The target is a DUF3253 domain-containing protein from Rhodospirillales.

Target sequence: MNSTANRQDDAEKPSESASLDPVARHILDLLAAAGPGQSLSPDQVAQAFAEPRRKKSDPPDVWRKYMNAVRQQALYLARAGQIVILRRGQAQDPNAPIKGLIRLALPEKKPA

Starting minibinder sequence: NPEEIKKILEEAFKKFLATAKDYSNEEKITIAEEKIDKLFESSEEEEEFEQVYYLYKDEFFKKFQ

Computed backbone of the complex, before any changes:
């Protein structure tokens, strides 16, 4: 692999992630960039998703329209085991109703 | 009743943020959110509280920094 490889979107369809909703991909990308032990709230994801799509005429709070999609994709990812939904530091069951102020994080690995 | 919920959250956020004086701004936000979440976790209006909070949290943080 050479230093200046054009790595933009030539692998736009990795095997499993090729079918991901753009919001779900964005959640995973943001969590990977934040690193292990870090978490993001749904509004942080929605704001980051909205920013490159923002138009001059958009109100400052246009990101709010993505909040439902972020929550739904977070549930999808958590049910698939790709993220953990946290509430006050405690992992939530993604197959139960999710309530409260949540954060999203990469799964924690525990030694056996 | 969203305006009443906003007032309740604003007062609580101001109070919780003041108790976190030794933390960075991002840590203050996380701590305040956890305390706010605990404040309404048993409320019959929990979903409305969380929706209003997400609508206004950036306003609260700018106002009380």
């Amino acid at each position: 692999m050479n230093s200046t490889a054009n790595r933009q979107d030539d692998a736009e369809k990795p095997s499993e992630s090729a079918s991901l909703d753009p919001v779900a991909r964005h959640i995973l990308d943001l969590l990977a960039a934040a690193g292990p032990g870090q978490s993001l709230s749904p509004d942080q994801v929605a704001q980051a998703f909205a920013e490159p799509r923002r138009k001059k005429s958009d109100p400052p709070d246009v990101w709010r329209k993505y909040m439902n999609a972020v929550r739904q994709q977070a549930l999808y990812l958590a049910r698939a085991g790709q993220i953990v939904i946290l509430r006050r530091g405690q992992a939530q069951d993604p197959n139960a109703p999710i309530k409260g102020l949540i954060r999203l994080a990469l799964p924690e690995k525990k030694p056996a | 009743n969203p305006e009443e919920i906003k007032k309740i959250l604003e007062e609580a956020f101001k109070k919780f943020l003041a108790t976190a004086k030794d933390y960075s701004n991002e840590e203050k936000i996380t701590i305040a959110e956890e305390k706010i979440d605990k404040l309404f976790e048993s409320s019959e209006e929990e979903e409305e509280f969380e929706q209003v909070y997400y609508l206004y949290k950036d306003e609260f943080f700018k106002k009380f920094q």

All structures and binding outcomes described here are computational predictions, not laboratory measurements.

The first variant applies E33L/E46D to the starting binder, the initial baseline. E33, in helix 2, forms a salt bridge with target R103, while E46, in helix 3, pairs with target R87 and lies against K99. The model predicts much weaker binding, and the variant is dropped. No reliable pose emerges, so removing the charge at 33 cannot be separated from shortening the acid at 46.

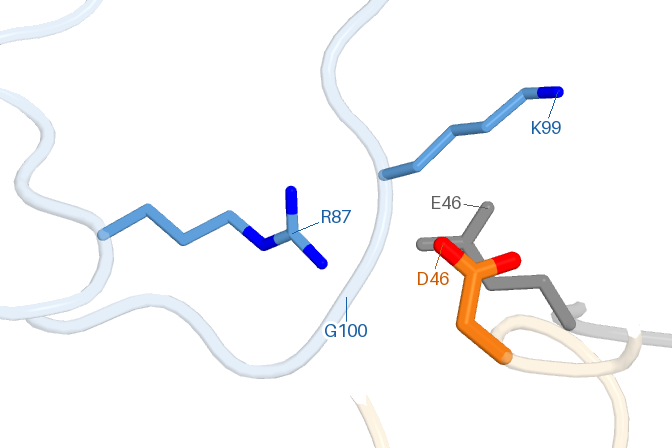
E46D beside target R87, K99 and G100, with the old side chain in gray, the new one in orange and target residues in blue. Throughout, dashed lines are the polar contacts of just the one model drawn; some don't hold up in repeat predictions, and the text doesn't count them.

D37H/E41D alters the binder acids that pair with target R88. D37, in helix 2, also engages target R87 and both the side chain and backbone of L101; E41 sits in the following loop. In silico, the pair should lower affinity sharply, and it is set aside. The binder is not placed with confidence, plausibly because the arginines now face less negative charge, with a shorter reach.

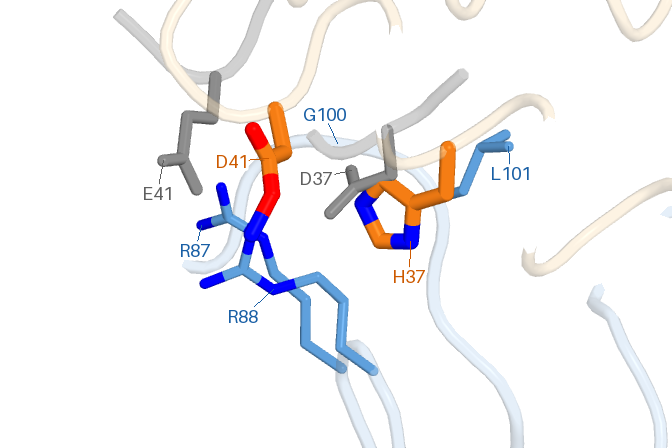
D37H/E41D with target R87, R88, G100 and L101.

E50I replaces a helix 3 glutamate that pairs with target R71, hydrogen-bonds to the G100 backbone and rests against G100 and L101. The predicted effect is roughly neutral, so the baseline stands. Isoleucine still meets target G100 and L101, and binder E33 gains contact with L101. Nonpolar contact may offset the lost polar bonds.

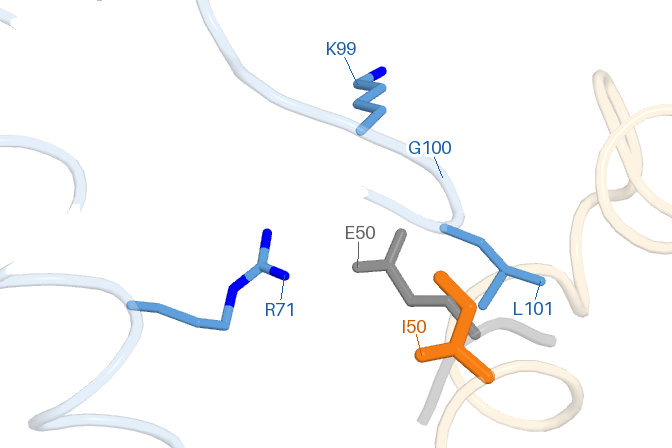
E50I with target R71, K99, G100 and L101.

Consider A32V, at a helix 2 position with no consistent target contact. It improves predicted binding and becomes the baseline. Valine also stays clear of the target, but binder E33 now leans on target L101 and R103, and binder K57 hydrogen-bonds to target S41. The benefit is presumably indirect, perhaps a small adjustment in how the helices sit together.

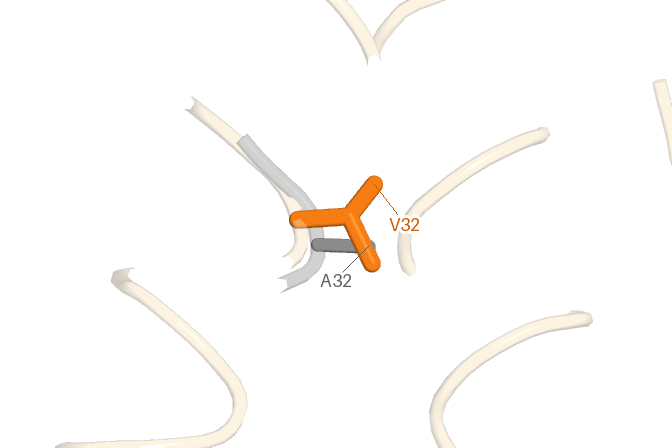
A32V, with no target residue near enough to be drawn.

Y54L changes a helix 3 tyrosine that spans target P42, D43, M67 and L101. Computed affinity falls steeply, and the tyrosine stays. Leucine keeps only L101 from that set and makes a backbone hydrogen bond to target R64. Binder E33 loses target R103 and ends up near the like-charged D43. The broad aromatic ring probably seats the binder in a way that leucine cannot.

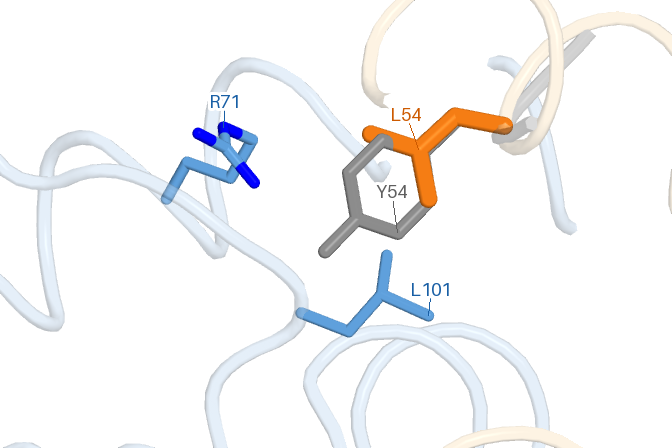
Y54L with target R71 and L101, the old binder laid onto the new pose.

E33V changes the binder glutamate that now touches target L101 and R103 and forms a salt bridge with the latter. The variant is predicted to be affinity-enhancing and is carried forward with A32V. Valine contacts only L101, while binder E50 loses target L101 and binder K57 loses target S41. The R103 salt bridge thus appears dispensable, and a compact nonpolar group may be a better neighbor for the target leucine.

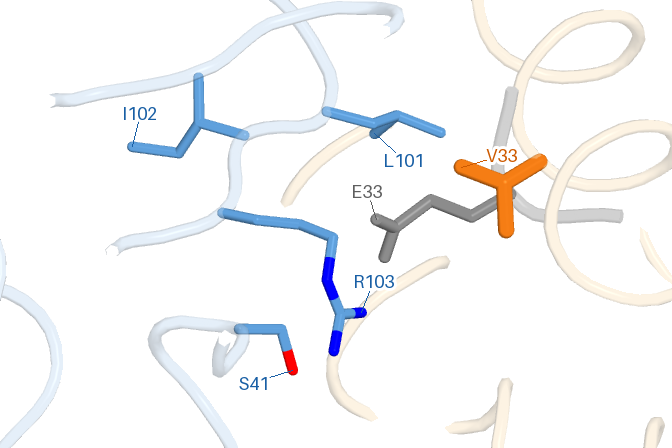
E33V with target S41, L101, I102 and R103.

Next is E41Q/E50G. In this baseline, binder E41 pairs with target R87 and R88, and binder E50 lies against target G100 and bonds to its backbone. Modelled binding is far worse, so neither change is kept. No dependable pose is found. Glutamine removes a charge facing the arginines, and glycine removes a side chain and tends to destabilize helices; either could be responsible.

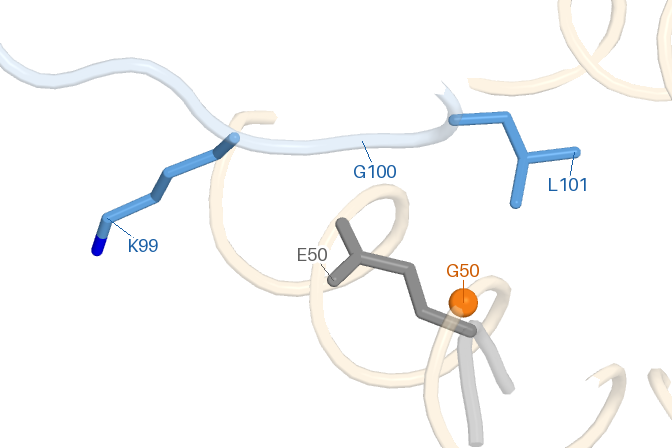
E50G with target K99, G100 and L101.

E41D alone shortens the loop acid that bridges target R87 and R88. In silico, it should lower affinity greatly, and glutamate is retained. Aspartate still pairs with both arginines, and binder F40 gains contact with target G100, so the contacts do not explain the loss. The shorter side chain may make these salt bridges only at some cost to loop geometry.

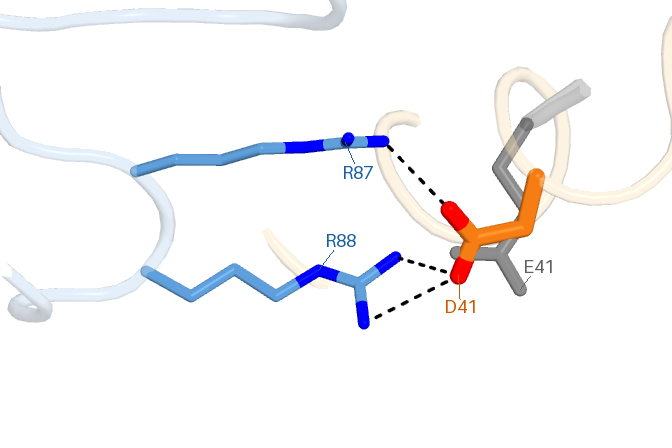
E41D with target R87 and R88.

E50D/Y53H changes helix 3 where E50 meets target G100 and its backbone and Y53 covers target L101. The prediction is strongly affinity-reducing, and the baseline is unchanged. The model cannot settle on a pose. A shorter acid may miss the backbone, and the smaller, more polar histidine may cover the leucine poorly, but these effects are not separated.

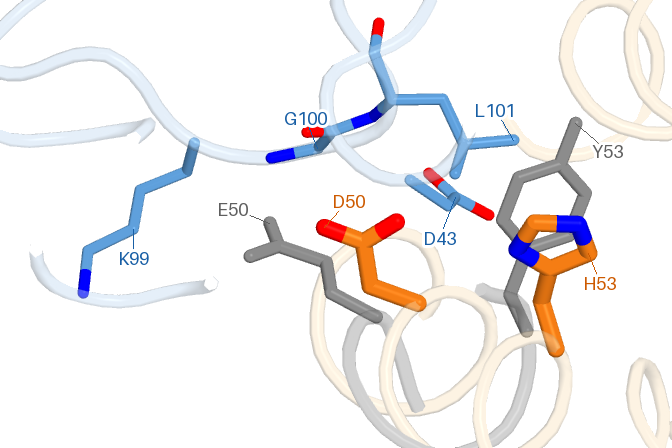
E50D/Y53H with target D43, K99, G100 and L101.

Consider E34D/L55D, in which binder E34 rests against target R88 and binder L55, in helix 3, against target W63 and R64. The pair worsens predicted binding and is not adopted. D34 keeps its contact. D55 stays against R64, adding a salt bridge and a backbone hydrogen bond, but leaves W63, and binder Y54 loses a hydrogen bond to the target I102 backbone. The new charge pair may not repay the lost nonpolar surface, although E34D could also contribute.

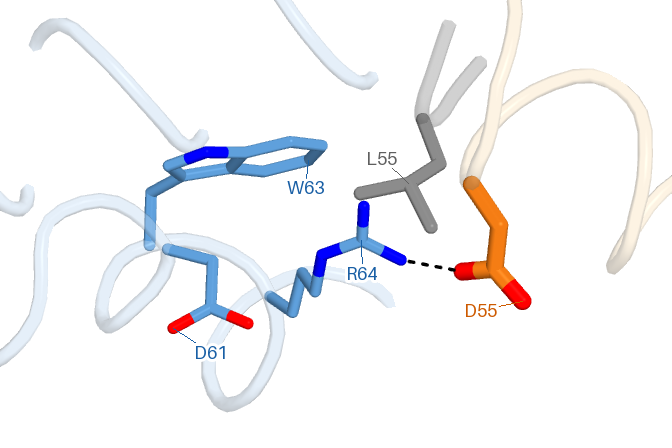
L55D with target D61, W63 and R64.

E46Q/L55A neutralizes the binder acid that meets target R87 and K99 and trims the leucine beside target W63 and R64. Affinity is expected to drop substantially, and the variant is discarded. The pose shifts: Q46 hydrogen-bonds to R87 and touches target R88, while A55 makes only a backbone hydrogen bond to R64. Binder V33 and I36 leave target L101, and binder E34 pairs with target R103. Losing bulk at 55, charge at 46, or both may let the binder slide.

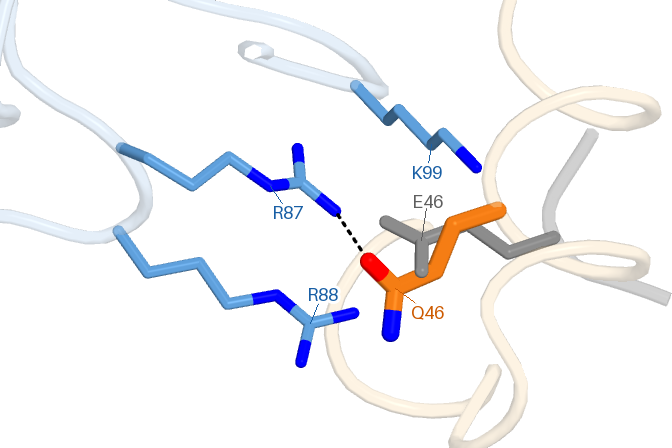
E46Q with target R87, R88 and K99, the old binder laid onto the new pose.

Y53I exchanges the binder ring lying over target L101 for a branched aliphatic group. The computed effect is a large loss of affinity, and Y53 stays. No trustworthy pose remains. Hydrophobicity alone seems insufficient here, suggesting that the shape or reach of tyrosine matters.

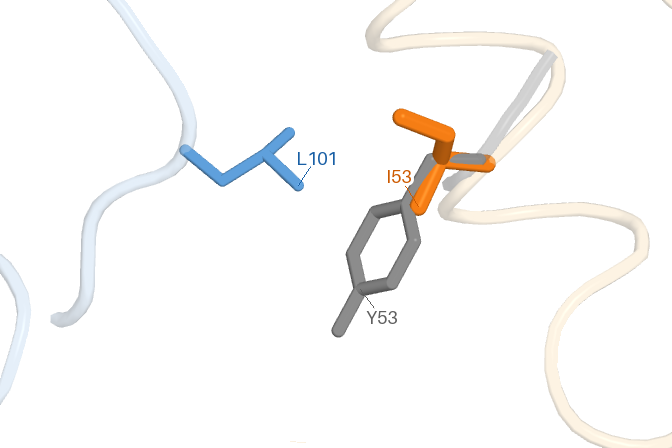
Y53I with target L101.

D37L replaces the binder aspartate that pairs with target R87 and R88 and touches L101. The model predicts far poorer binding, so the change is rejected. The complex is no longer confidently modelled. Leucine could in principle suit L101 but cannot balance the arginines, which points to a need for negative charge at 37.

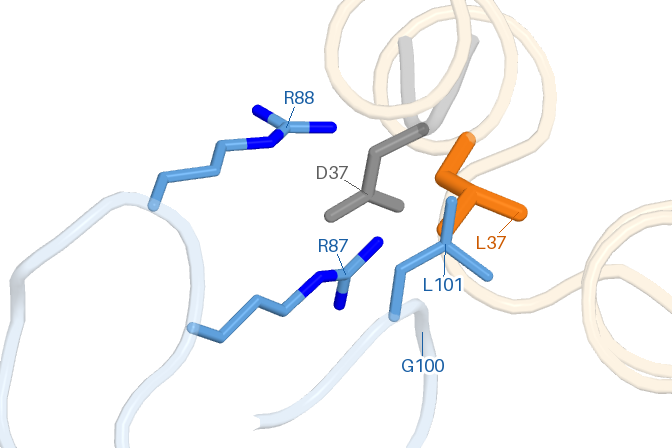
D37L with target R87, R88, G100 and L101, the variant laid onto the earlier pose.

Y53S puts a small polar residue in place of the binder tyrosine against target L101. In silico, it should lower affinity markedly, and it is not kept. The pose again becomes uncertain. Serine offers a hydroxyl and isoleucine offers nonpolar bulk, yet neither substitutes for tyrosine, so its large flat ring is probably what counts.

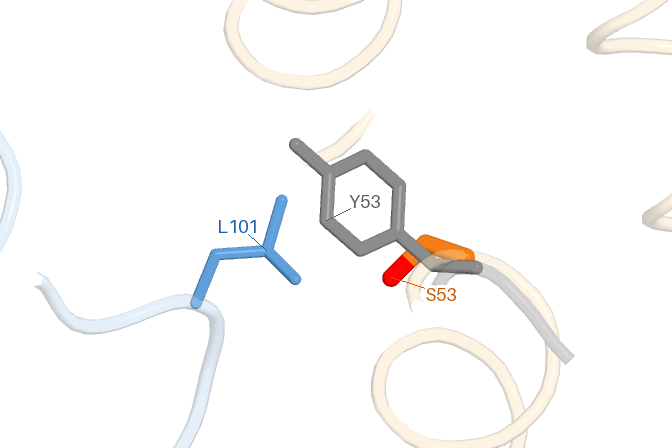
Y53S with target L101.

T30R/E50I combines a helix 2 position that has no persistent target contact with the binder glutamate that touches target G100 and bonds to its backbone. The pair is predicted to be affinity-enhancing and joins the baseline. R30 makes no lasting contact either, while I50 lies against target G100 and L101. E50I alone was about neutral on the starting binder, where the glutamate had a salt bridge with target R71 to lose. The gain could therefore reflect the altered background, an indirect effect of R30, or both.

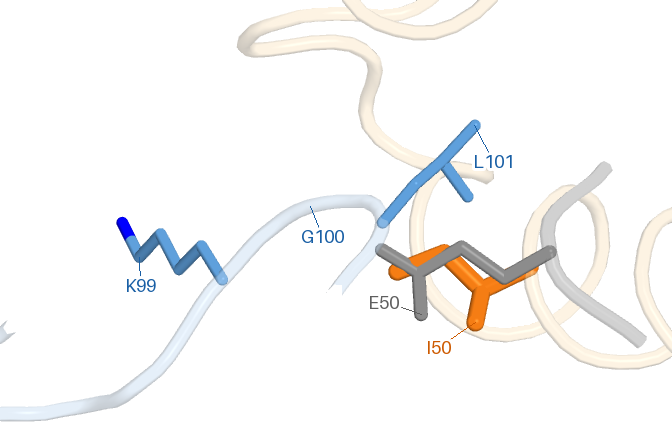
E50I with target K99, G100 and L101.

Consider E46Q/L55F. Binder E46 now hydrogen-bonds to the target G100 backbone, and binder L55 sits against target W63 and R64. Modelled binding improves, and both changes are carried forward. Q46 preserves the backbone bond, which needs no charge. F55 trades W63 for target M67, stays against R64 and bonds to it through the backbone. Binder E47, Y56 and K57 gain contacts with target R71, R64 and D43, respectively, while I50 loses L101. The contrast with E46Q/L55A suggests that a large nonpolar group at 55 helps, although the baselines differ and neither change is tested alone.

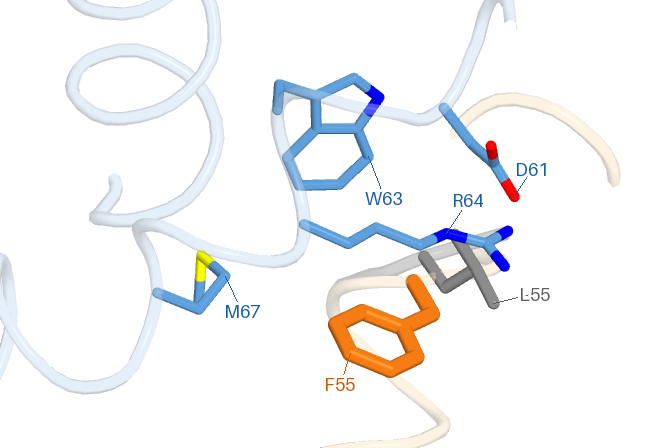
L55F with target D61, W63, R64 and M67.

E41T/Y53H alters the binder glutamate paired with target R87 and R88 and the tyrosine covering target L101. Predicted affinity is much lower, and the baseline is retained. The model finds no convincing pose. Both positions are sensitive to single changes, so either or both may account for the result.

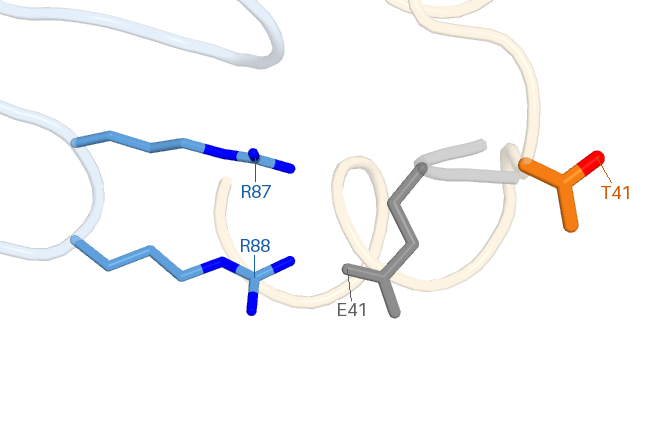
E41T with target R87 and R88, the variant laid onto the earlier pose.

The best design carries T30R/A32V/E33V/E46Q/E50I/L55F. It has a confidently modelled interface and is predicted to bind far better than the starting binder.

Final sequence: NPEEIKKILEEAFKKFLATAKDYSNEEKIRIVVEKIDKLFESSEEQEEFIQVYYFYKDEFFKKFQ

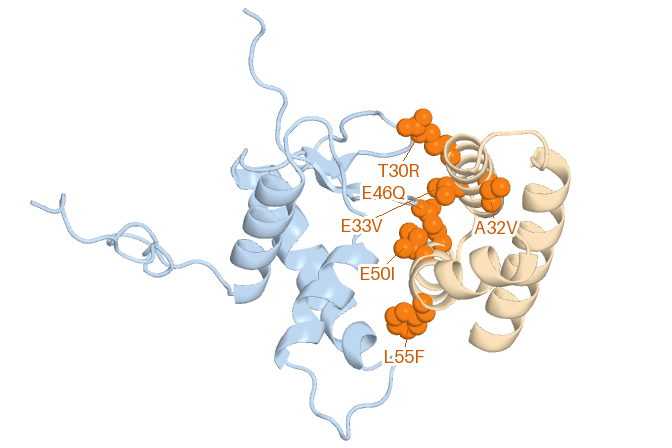
The final complex, with the target in pale blue, the binder in pale orange and side chains that differ from the start as orange spheres.

Against this target, the predictions favor a nonpolar cluster around target L101, with acids beside it for target R87 and R88. The cluster comprises binder V33, I36, F40, Y53 and Y54. Both tyrosines appear important, with Y54 also reaching target P42, D43, M67 and the I102 backbone. The preferred acids are aspartate at binder position 37 and glutamate at 41.

Around this core, the predictions favor valine at binder position 32 and, less certainly, a bulky nonpolar residue at 55 against target R64 and M67. Binder positions 46 and 50, facing target G100, accept glutamine and isoleucine, and the salt bridges that binder E33 and E50 initially make are dispensable. The changes to avoid are replacing either tyrosine with a smaller residue, removing the charge at 37, and shortening the acid at 41. On the evidence of paired changes only, neutral residues at 41 and small or acidic ones at 55 are also disfavored.